# Side-chain replacements in a minibinder against 16S rRNA aminocarboxypropyltransferase

The target was an archaeal 16S rRNA aminocarboxypropyltransferase.

Target sequence: MKLYAYRVGEDDPKKCTSMVLKRHGLLLILRRMSEIPKRSLVLNPESVTLLMPSDRVFAERYGLTVIDSSWKRSNRIFHVIKRGLHRKLPPLVAVNPINYGRIGFLSSAEALAAALYILGYPSEAEELLSKFKWGPNFLKVNRNALEEYRSSF

Starting binder sequence: SKRRRYLKKFARYNFIEFKFLKKLLKIVEADDSDNSDEGKKKKAIIEKSLAKERDKALANYKEAIKALQ

Structure prediction before any mutation:
Amino acid sequence: MKLYAYRVGEDDPKKCTSMVLKRHGLLLILRRMSEIPKRSLVLNPESVTLLMPSDRVFAERYGLTVIDSSWKRSNRIFHVIKRGLHRKLPPLVAVNPINYGRIGFLSSAEALAAALYILGYPSEAEELLSKFKWGPNFLKVNRNALEEYRSSF
Amino acid sequence: SKRRRYLKKFARYNFIEFKFLKKLLKIVEADDSDNSDEGKKKKAIIEKSLAKERDKALANYKEAIKALQ
Repeated sequence: MKLYAYRVGEDDPKKCTSMVLKRHGLLLILRRMSEIPKRSLVLNPESVTLLMPSDRVFAERYGLTVIDSSWKRSNRIFHVIKRGLHRKLPPLVAVNPINYGRIGFLSSAEALAAALYILGYPSEAEELLSKFKWGPNFLKVNRNALEEYRSSF
Repeated sequence: SKRRRYLKKFARYNFIEFKFLKKLLKIVEADDSDNSDEGKKKKAIIEKSLAKERDKALANYKEAIKALQ
């Protein structure tokens, strides 16, 4: 499955989980909105359409995109991005050091791993998270939530 | 109308989220696998965040239902 991160703004690349994943060859960085594949799944916390396991067909063919922007810009950017099939994740607990314990304040790596898990790719989710010392804890905390979510469809 | 369809989806989403957060909070509250001081502090942070989001989802649901009347 192809993974993309659309990076917005000038955030420090060393602190960005999408840049770590790029360095490991696990995703592609997009710099322009037009580069987002038209039919890719776009993770959007402002969407009222939930990500569903049946969305796998679109992710396999067209990819999965996360939007990597600062909090100051996140609400605005999600209103202007028209490309892709926009989906919202269920409420999940962040375990990254910056937002530990906060609901829905996922890093790009956590968001992609959650999406992969919901779409039926738990091994790929584990591989993404393994690139971070705190990463495996994401599934330890959220596995019951993710399994409950998948079983509701 | 587009606004009414949006409000219906928003209400459904928030009710699903409310029920989901209720279940997750019960699971976290019952988890006693780490009783160290740091483990207890981390658990409390997660419980507080889950309770806040649960209450927010319920409030959002109620507002959407009222707006649809």

All structures and outcomes were predicted by computation rather than measured in experiments.

## Binder positions 10, 13 and 46

Round 1 introduced Y13D into helix 1 of the starting design, the initial template. That design could not be placed reliably on the target, so its Tyr13 had no assignable contacts. When assessed, the variant was predicted to underperform the template and was dropped. Its placement was also uncertain, leaving no contacts to explain the cost of exchanging an aromatic ring for a short, charged side chain.

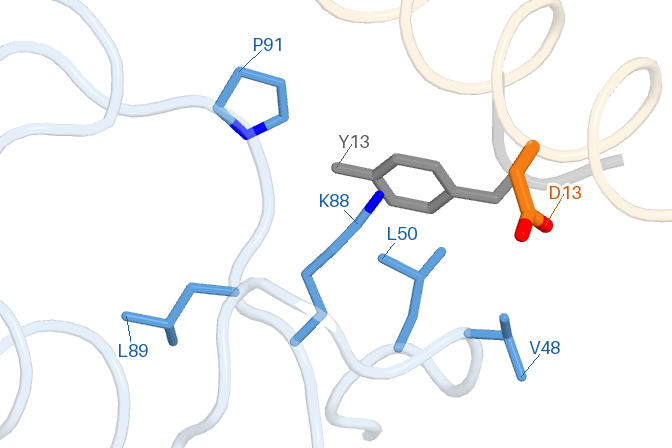
Y13D, with the old side chain in gray, the new one in orange and target Val48, Leu50, Lys88, Leu89 and Pro91 in blue. These views use one predicted model apiece and draw its polar contacts as dashes; only those that persist from model to model count as bonds in the text.

Round 2 made the replacement I46T in helix 2, where the partners of Ile46 were likewise undefined. Predicted affinity was compromised, and isoleucine stayed. No dependable binding geometry emerged. Threonine keeps the branched shape but is smaller and more polar, so lost hydrophobic surface may have been responsible.

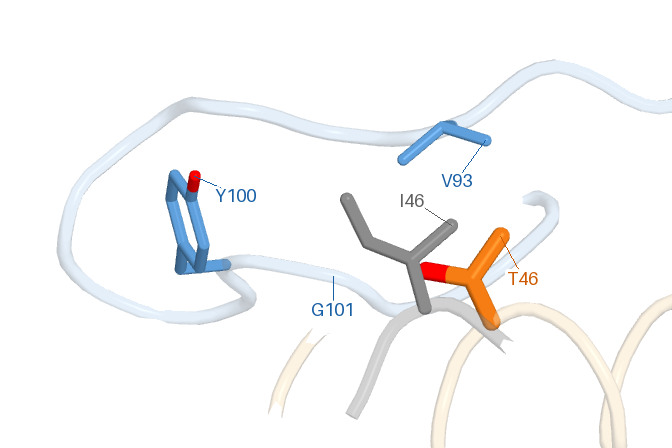
I46T, shown with target Val93, Tyr100 and Gly101.

Round 3 tested F10L, at a helix 1 phenylalanine whose contacts were also unresolved. Benchmarked against the template, the variant ranked about equally for predicted binding and was not adopted. Leu10 only grazed target Val48, and the aromatic ring seemed to offer little advantage in this background.

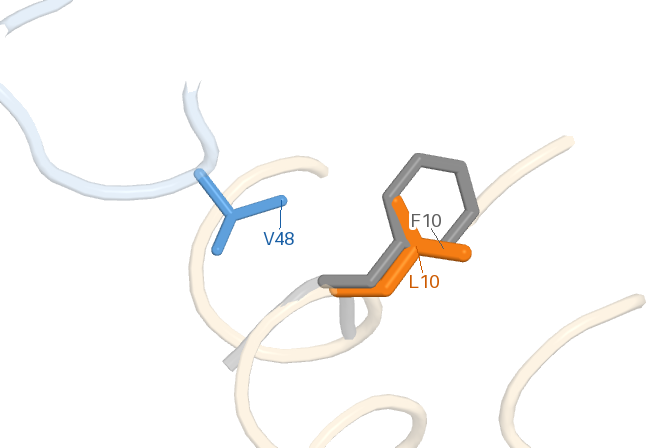
F10L, shown with target Val48.

Round 4 returned to binder Tyr13, still without defined partners, with Y13M. The variant was predicted to outperform the template by a wide margin and took its place. Met13 lay against target Val48, Leu50 and Lys88. A flexible, nonpolar chain probably fitted these two aliphatic residues and the hydrocarbon stem of the lysine better than a rigid tyrosine ring or a charged aspartate did.

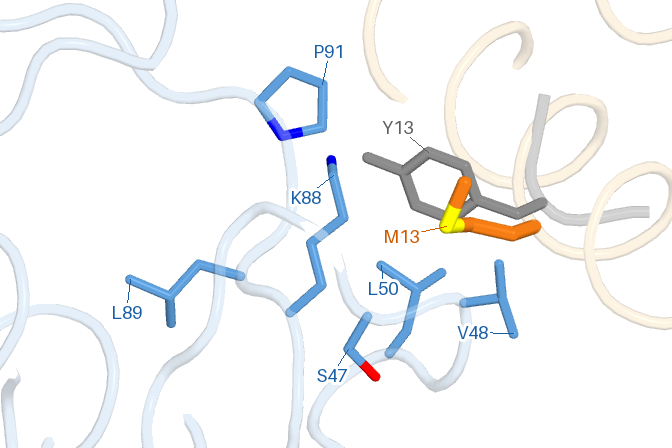
Y13M, shown with target Ser47, Val48, Leu50, Lys88, Leu89 and Pro91.

## Contacts around target Ile103, Lys88 and Ala145

Round 5 placed S49H in helix 2, where Ser49 hydrogen-bonded to the backbone of target Gly101 and rested against target Ile103. Computed affinity was severely compromised, and the template was kept. His49 bonded to the backbone of both Gly101 and Arg102 and still met Ile103, but binder Ile27 lost its contact with target Ala145. Accommodating the ring may have shifted the binder, so that local gains came at a cost elsewhere.

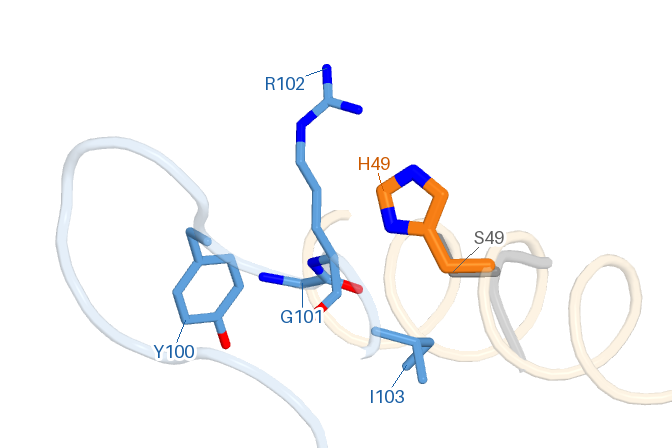
S49H, shown with target Tyr100, Gly101, Arg102 and Ile103.

Round 6 combined E17Q+S49M. In helix 1, Glu17 formed a salt bridge with target Lys88 and touched target Pro91, while binder Ser49 engaged target Gly101 and Ile103. Against the template, the pair ranked far lower for predicted binding and was discarded. The complex no longer had a well-defined arrangement. Losing the charge at position 17 or the hydroxyl at position 49 could each have mattered, but their effects were not separated.

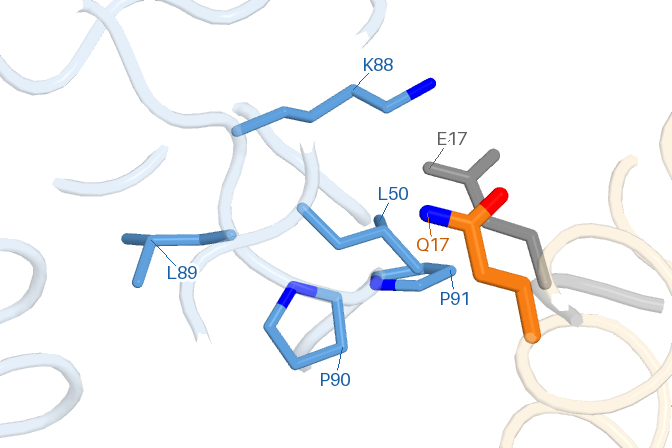
E17Q, shown with target Leu50, Lys88, Leu89, Pro90 and Pro91.

Round 7 assessed L24D, at a helix 1 leucine that sat against target Ala145. The binder was predicted to fall far short of the template, so Leu24 remained. The variant could not be positioned with confidence. A carboxylate facing an alanine methyl group would probably shed water without gaining a polar partner, and aspartate also supports helices poorly.

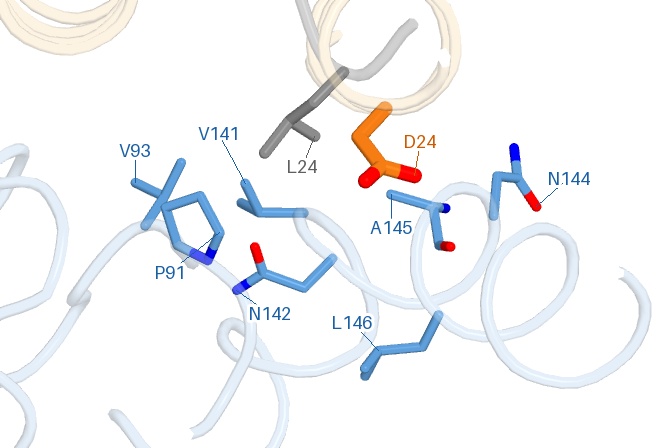
L24D, laid onto the earlier design's pose, with target Pro91, Val93, Val141, Asn142, Asn144, Ala145 and Leu146.

Round 8 introduced E53V in helix 2, where Glu53 lay along target Ile103. Modelled affinity fell sharply, and the replacement was rejected. Val53 still reached Ile103, but binder Ile27 parted from target Ala145 and binder Leu50 from target Val93. The short, branched valine, less suited to a helix than glutamate, may have altered how the binder was seated despite having a hydrophobic partner.

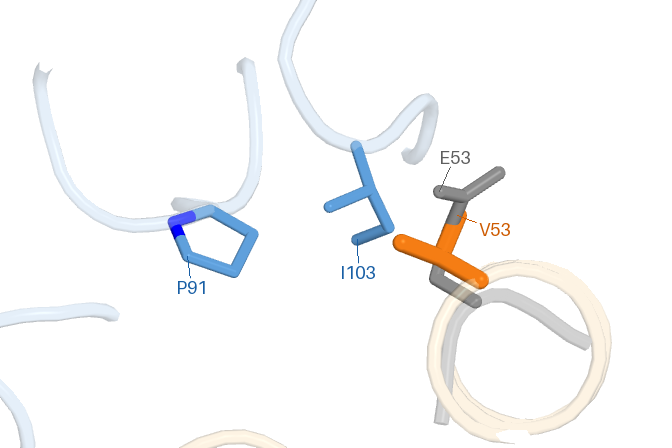
E53V, shown with target Pro91 and Ile103.

Round 9 paired K9E+M13H in helix 1. Lys9 had touched target Val48, and Met13 had covered target Val48, Leu50 and Lys88. Benchmarked against the template, the variant ranked far lower for predicted binding, and neither replacement was kept. No reliable binding mode remained. A polar ring at position 13 plausibly undid the fit of methionine, although the charge reversal at position 9 may also have contributed.

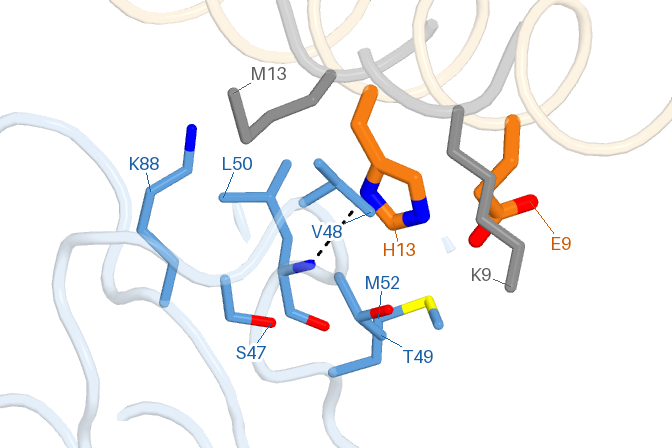
K9E+M13H, shown with target Ser47, Val48, Thr49, Leu50, Met52 and Lys88.

## Target Glu148 and the binding face of binder helix 2

Round 10 assessed K23Q+I45L. Lys23 in helix 1 formed a salt bridge with target Glu148, whereas Ile45 in helix 2 had no consistent partner on the target. The variant was predicted to outperform the template, and both replacements were carried forward. Gln23 rested against Glu148 without the charge pairing, and Leu45 brushed target Tyr100 and Gly101. The salt bridge thus appeared dispensable. Leucine's greater helix propensity may have helped, but neither replacement could be credited alone.

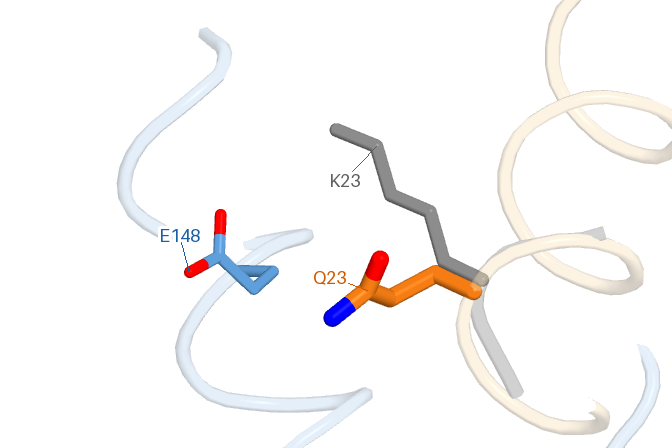
K23Q, shown with target Glu148.

Round 11 made the replacement L50W in helix 2, where the binder's Leu50 contacted target Val93 and Ile103. Predicted affinity was heavily compromised, and leucine was retained. Trp50 kept only the Ile103 contact. Binder Lys42 gained a hydrogen bond to target Tyr100, but binder Ile46 separated from that tyrosine, Met13 left target Lys88, and Ser49 lost its bond to target Gly101. The indole was probably too large for the space and displaced both helices.

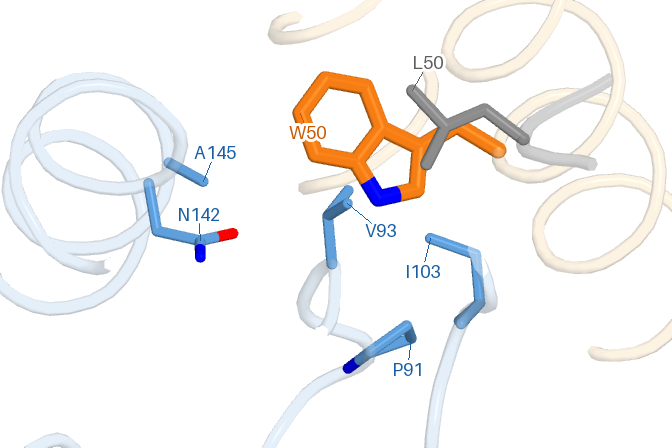
L50W, shown with target Pro91, Val93, Ile103, Asn142 and Ala145.

Round 12 tested S49N, at the binder serine that bonded to the backbone of target Gly101 and touched Ile103. Compared with the template, the variant ranked higher for predicted binding and became the new template. Asn49 had the same partners, so the contacts alone did not explain the gain. Its compact amide may have reached the backbone with better geometry than serine, without the bulk of histidine or methionine.

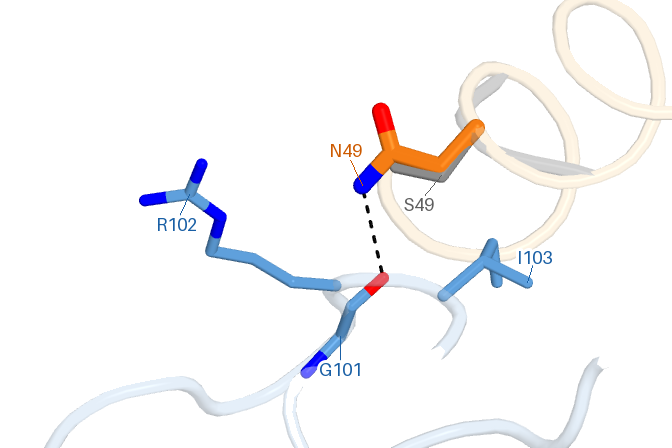
S49N, shown with target Gly101, Arg102 and Ile103.

Round 13 assessed I46P in helix 2, where Ile46 now nestled against target Val93 and Tyr100. The binder was predicted to underperform the template badly and was set aside. Its position on the target became uncertain. Proline lacks the backbone amide hydrogen needed within a helix and probably distorted this one. Like threonine earlier, it also offered less hydrophobic surface than isoleucine.

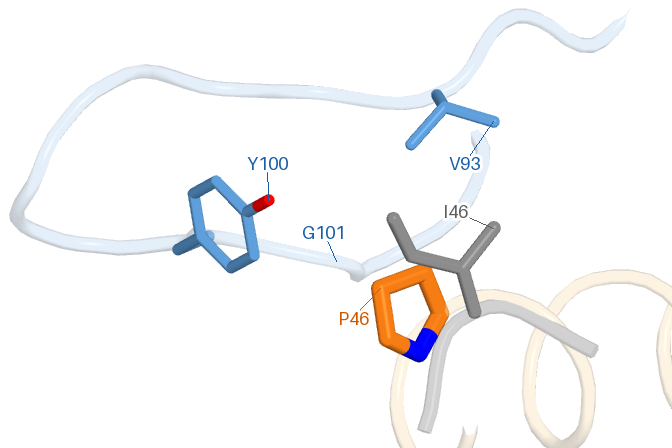
I46P, laid onto the earlier design's pose, with target Val93, Tyr100 and Gly101.

## The C-terminal part of binder helix 1

Round 14 introduced L21A, shortening a binder leucine that contacted target Pro91. Predicted affinity was essentially unaltered, and the template stood. Ala21 made only glancing contact with Pro91. Binder Leu24 and Glu53 gained contacts with target Val93 and Pro91, respectively, while binder Phe10 lost target Val48 and Met13 lost target Lys88. These shifts may have roughly cancelled.

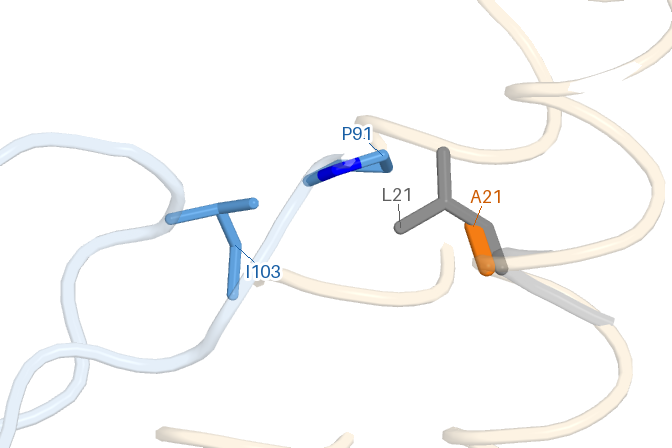
L21A, shown with target Pro91 and Ile103.

Round 15 tested I27L, where binder Ile27 leaned on Asn144 and Ala145 in a target helix. Benchmarked against the template, the variant ranked about equally for computed binding and was not carried forward. Leu27 preserved both contacts, suggesting that this surface was indifferent to where the aliphatic chain branched.

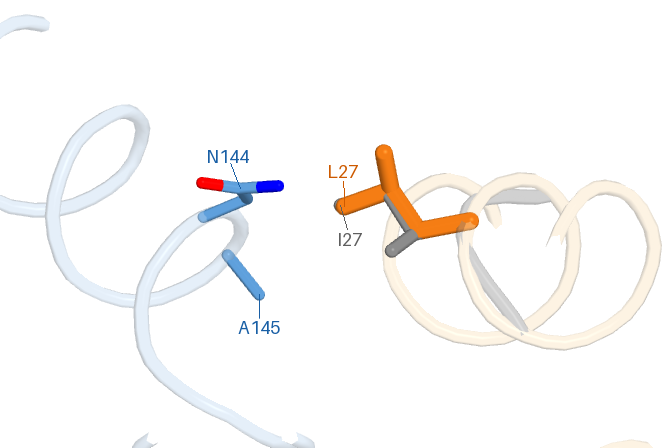
I27L, shown with target Asn144 and Ala145.

Round 16 assessed Q23A, at a binder glutamine that only skimmed target Glu148 in the current template. The variant was predicted to perform like the template, which was kept. Ala23 made similarly slight contact, so the glutamine amide probably contributed little.

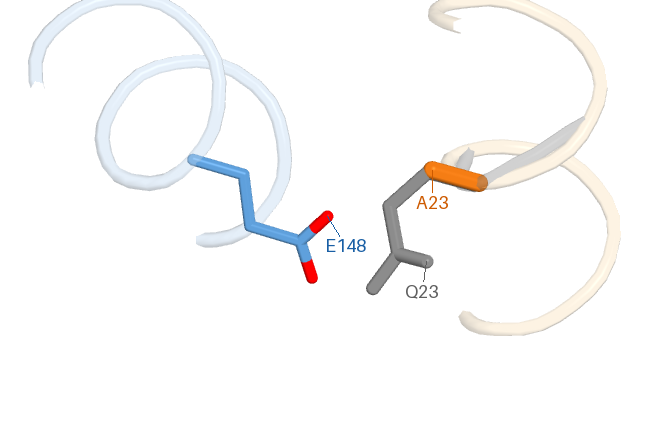
Q23A, shown with target Glu148.

## The interface as a whole

The best design overall came from round 12 and carried Y13M+K23Q+I45L+S49N. It ranked far above the starting design for predicted binding, and its interface was modelled with confidence.

Final binder sequence: SKRRRYLKKFARMNFIEFKFLKQLLKIVEADDSDNSDEGKKKKALIEKNLAKERDKALANYKEAIKALQ

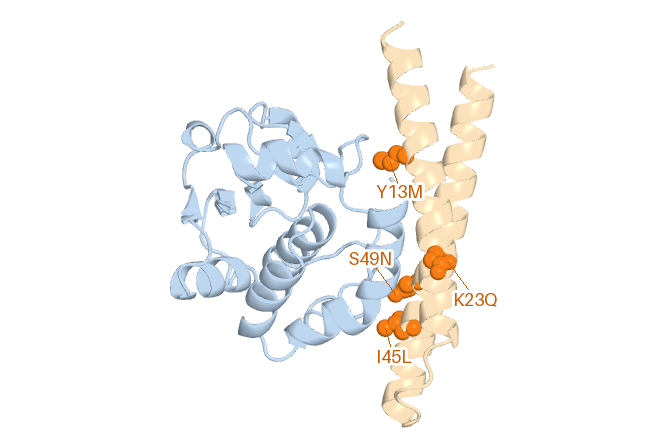
The whole final complex, with the target in pale blue, the binder in pale orange and side chains that differ from the start as orange spheres.

The predictions favored a binder whose two helices presented mostly nonpolar side chains, supported by a few polar contacts. On helix 1, the clearest preference was for a flexible, nonpolar methionine at position 13, against target Val48, Leu50 and Lys88. Leucine at position 24, facing target Ala145, was strongly preferred to aspartate. Binder Glu17 supplied a salt bridge to target Lys88, though it was never replaced alone. Binder Phe20 lay among target Pro90, Pro91, Leu92, Ala145 and Tyr149, while binder Tyr6 and Ile16 met target Val48 and Leu50, respectively, but the importance of these positions was untested.

On helix 2, the predictions favored medium-sized aliphatic residues, Ile46 and Leu50, across target Val93, Tyr100 and Ile103. They also favored a compact hydrogen-bonding residue at position 49, asparagine ahead of serine, for the backbone of target Gly101, and glutamate over valine at position 53. Binder positions 10, 21, 23 and 27 tolerated the replacements tried. The changes to avoid, by these predictions, were aspartate at position 13 or 24, threonine or proline at 46, and bulky rings at 49 or 50, even when they brought additional hydrogen bonds.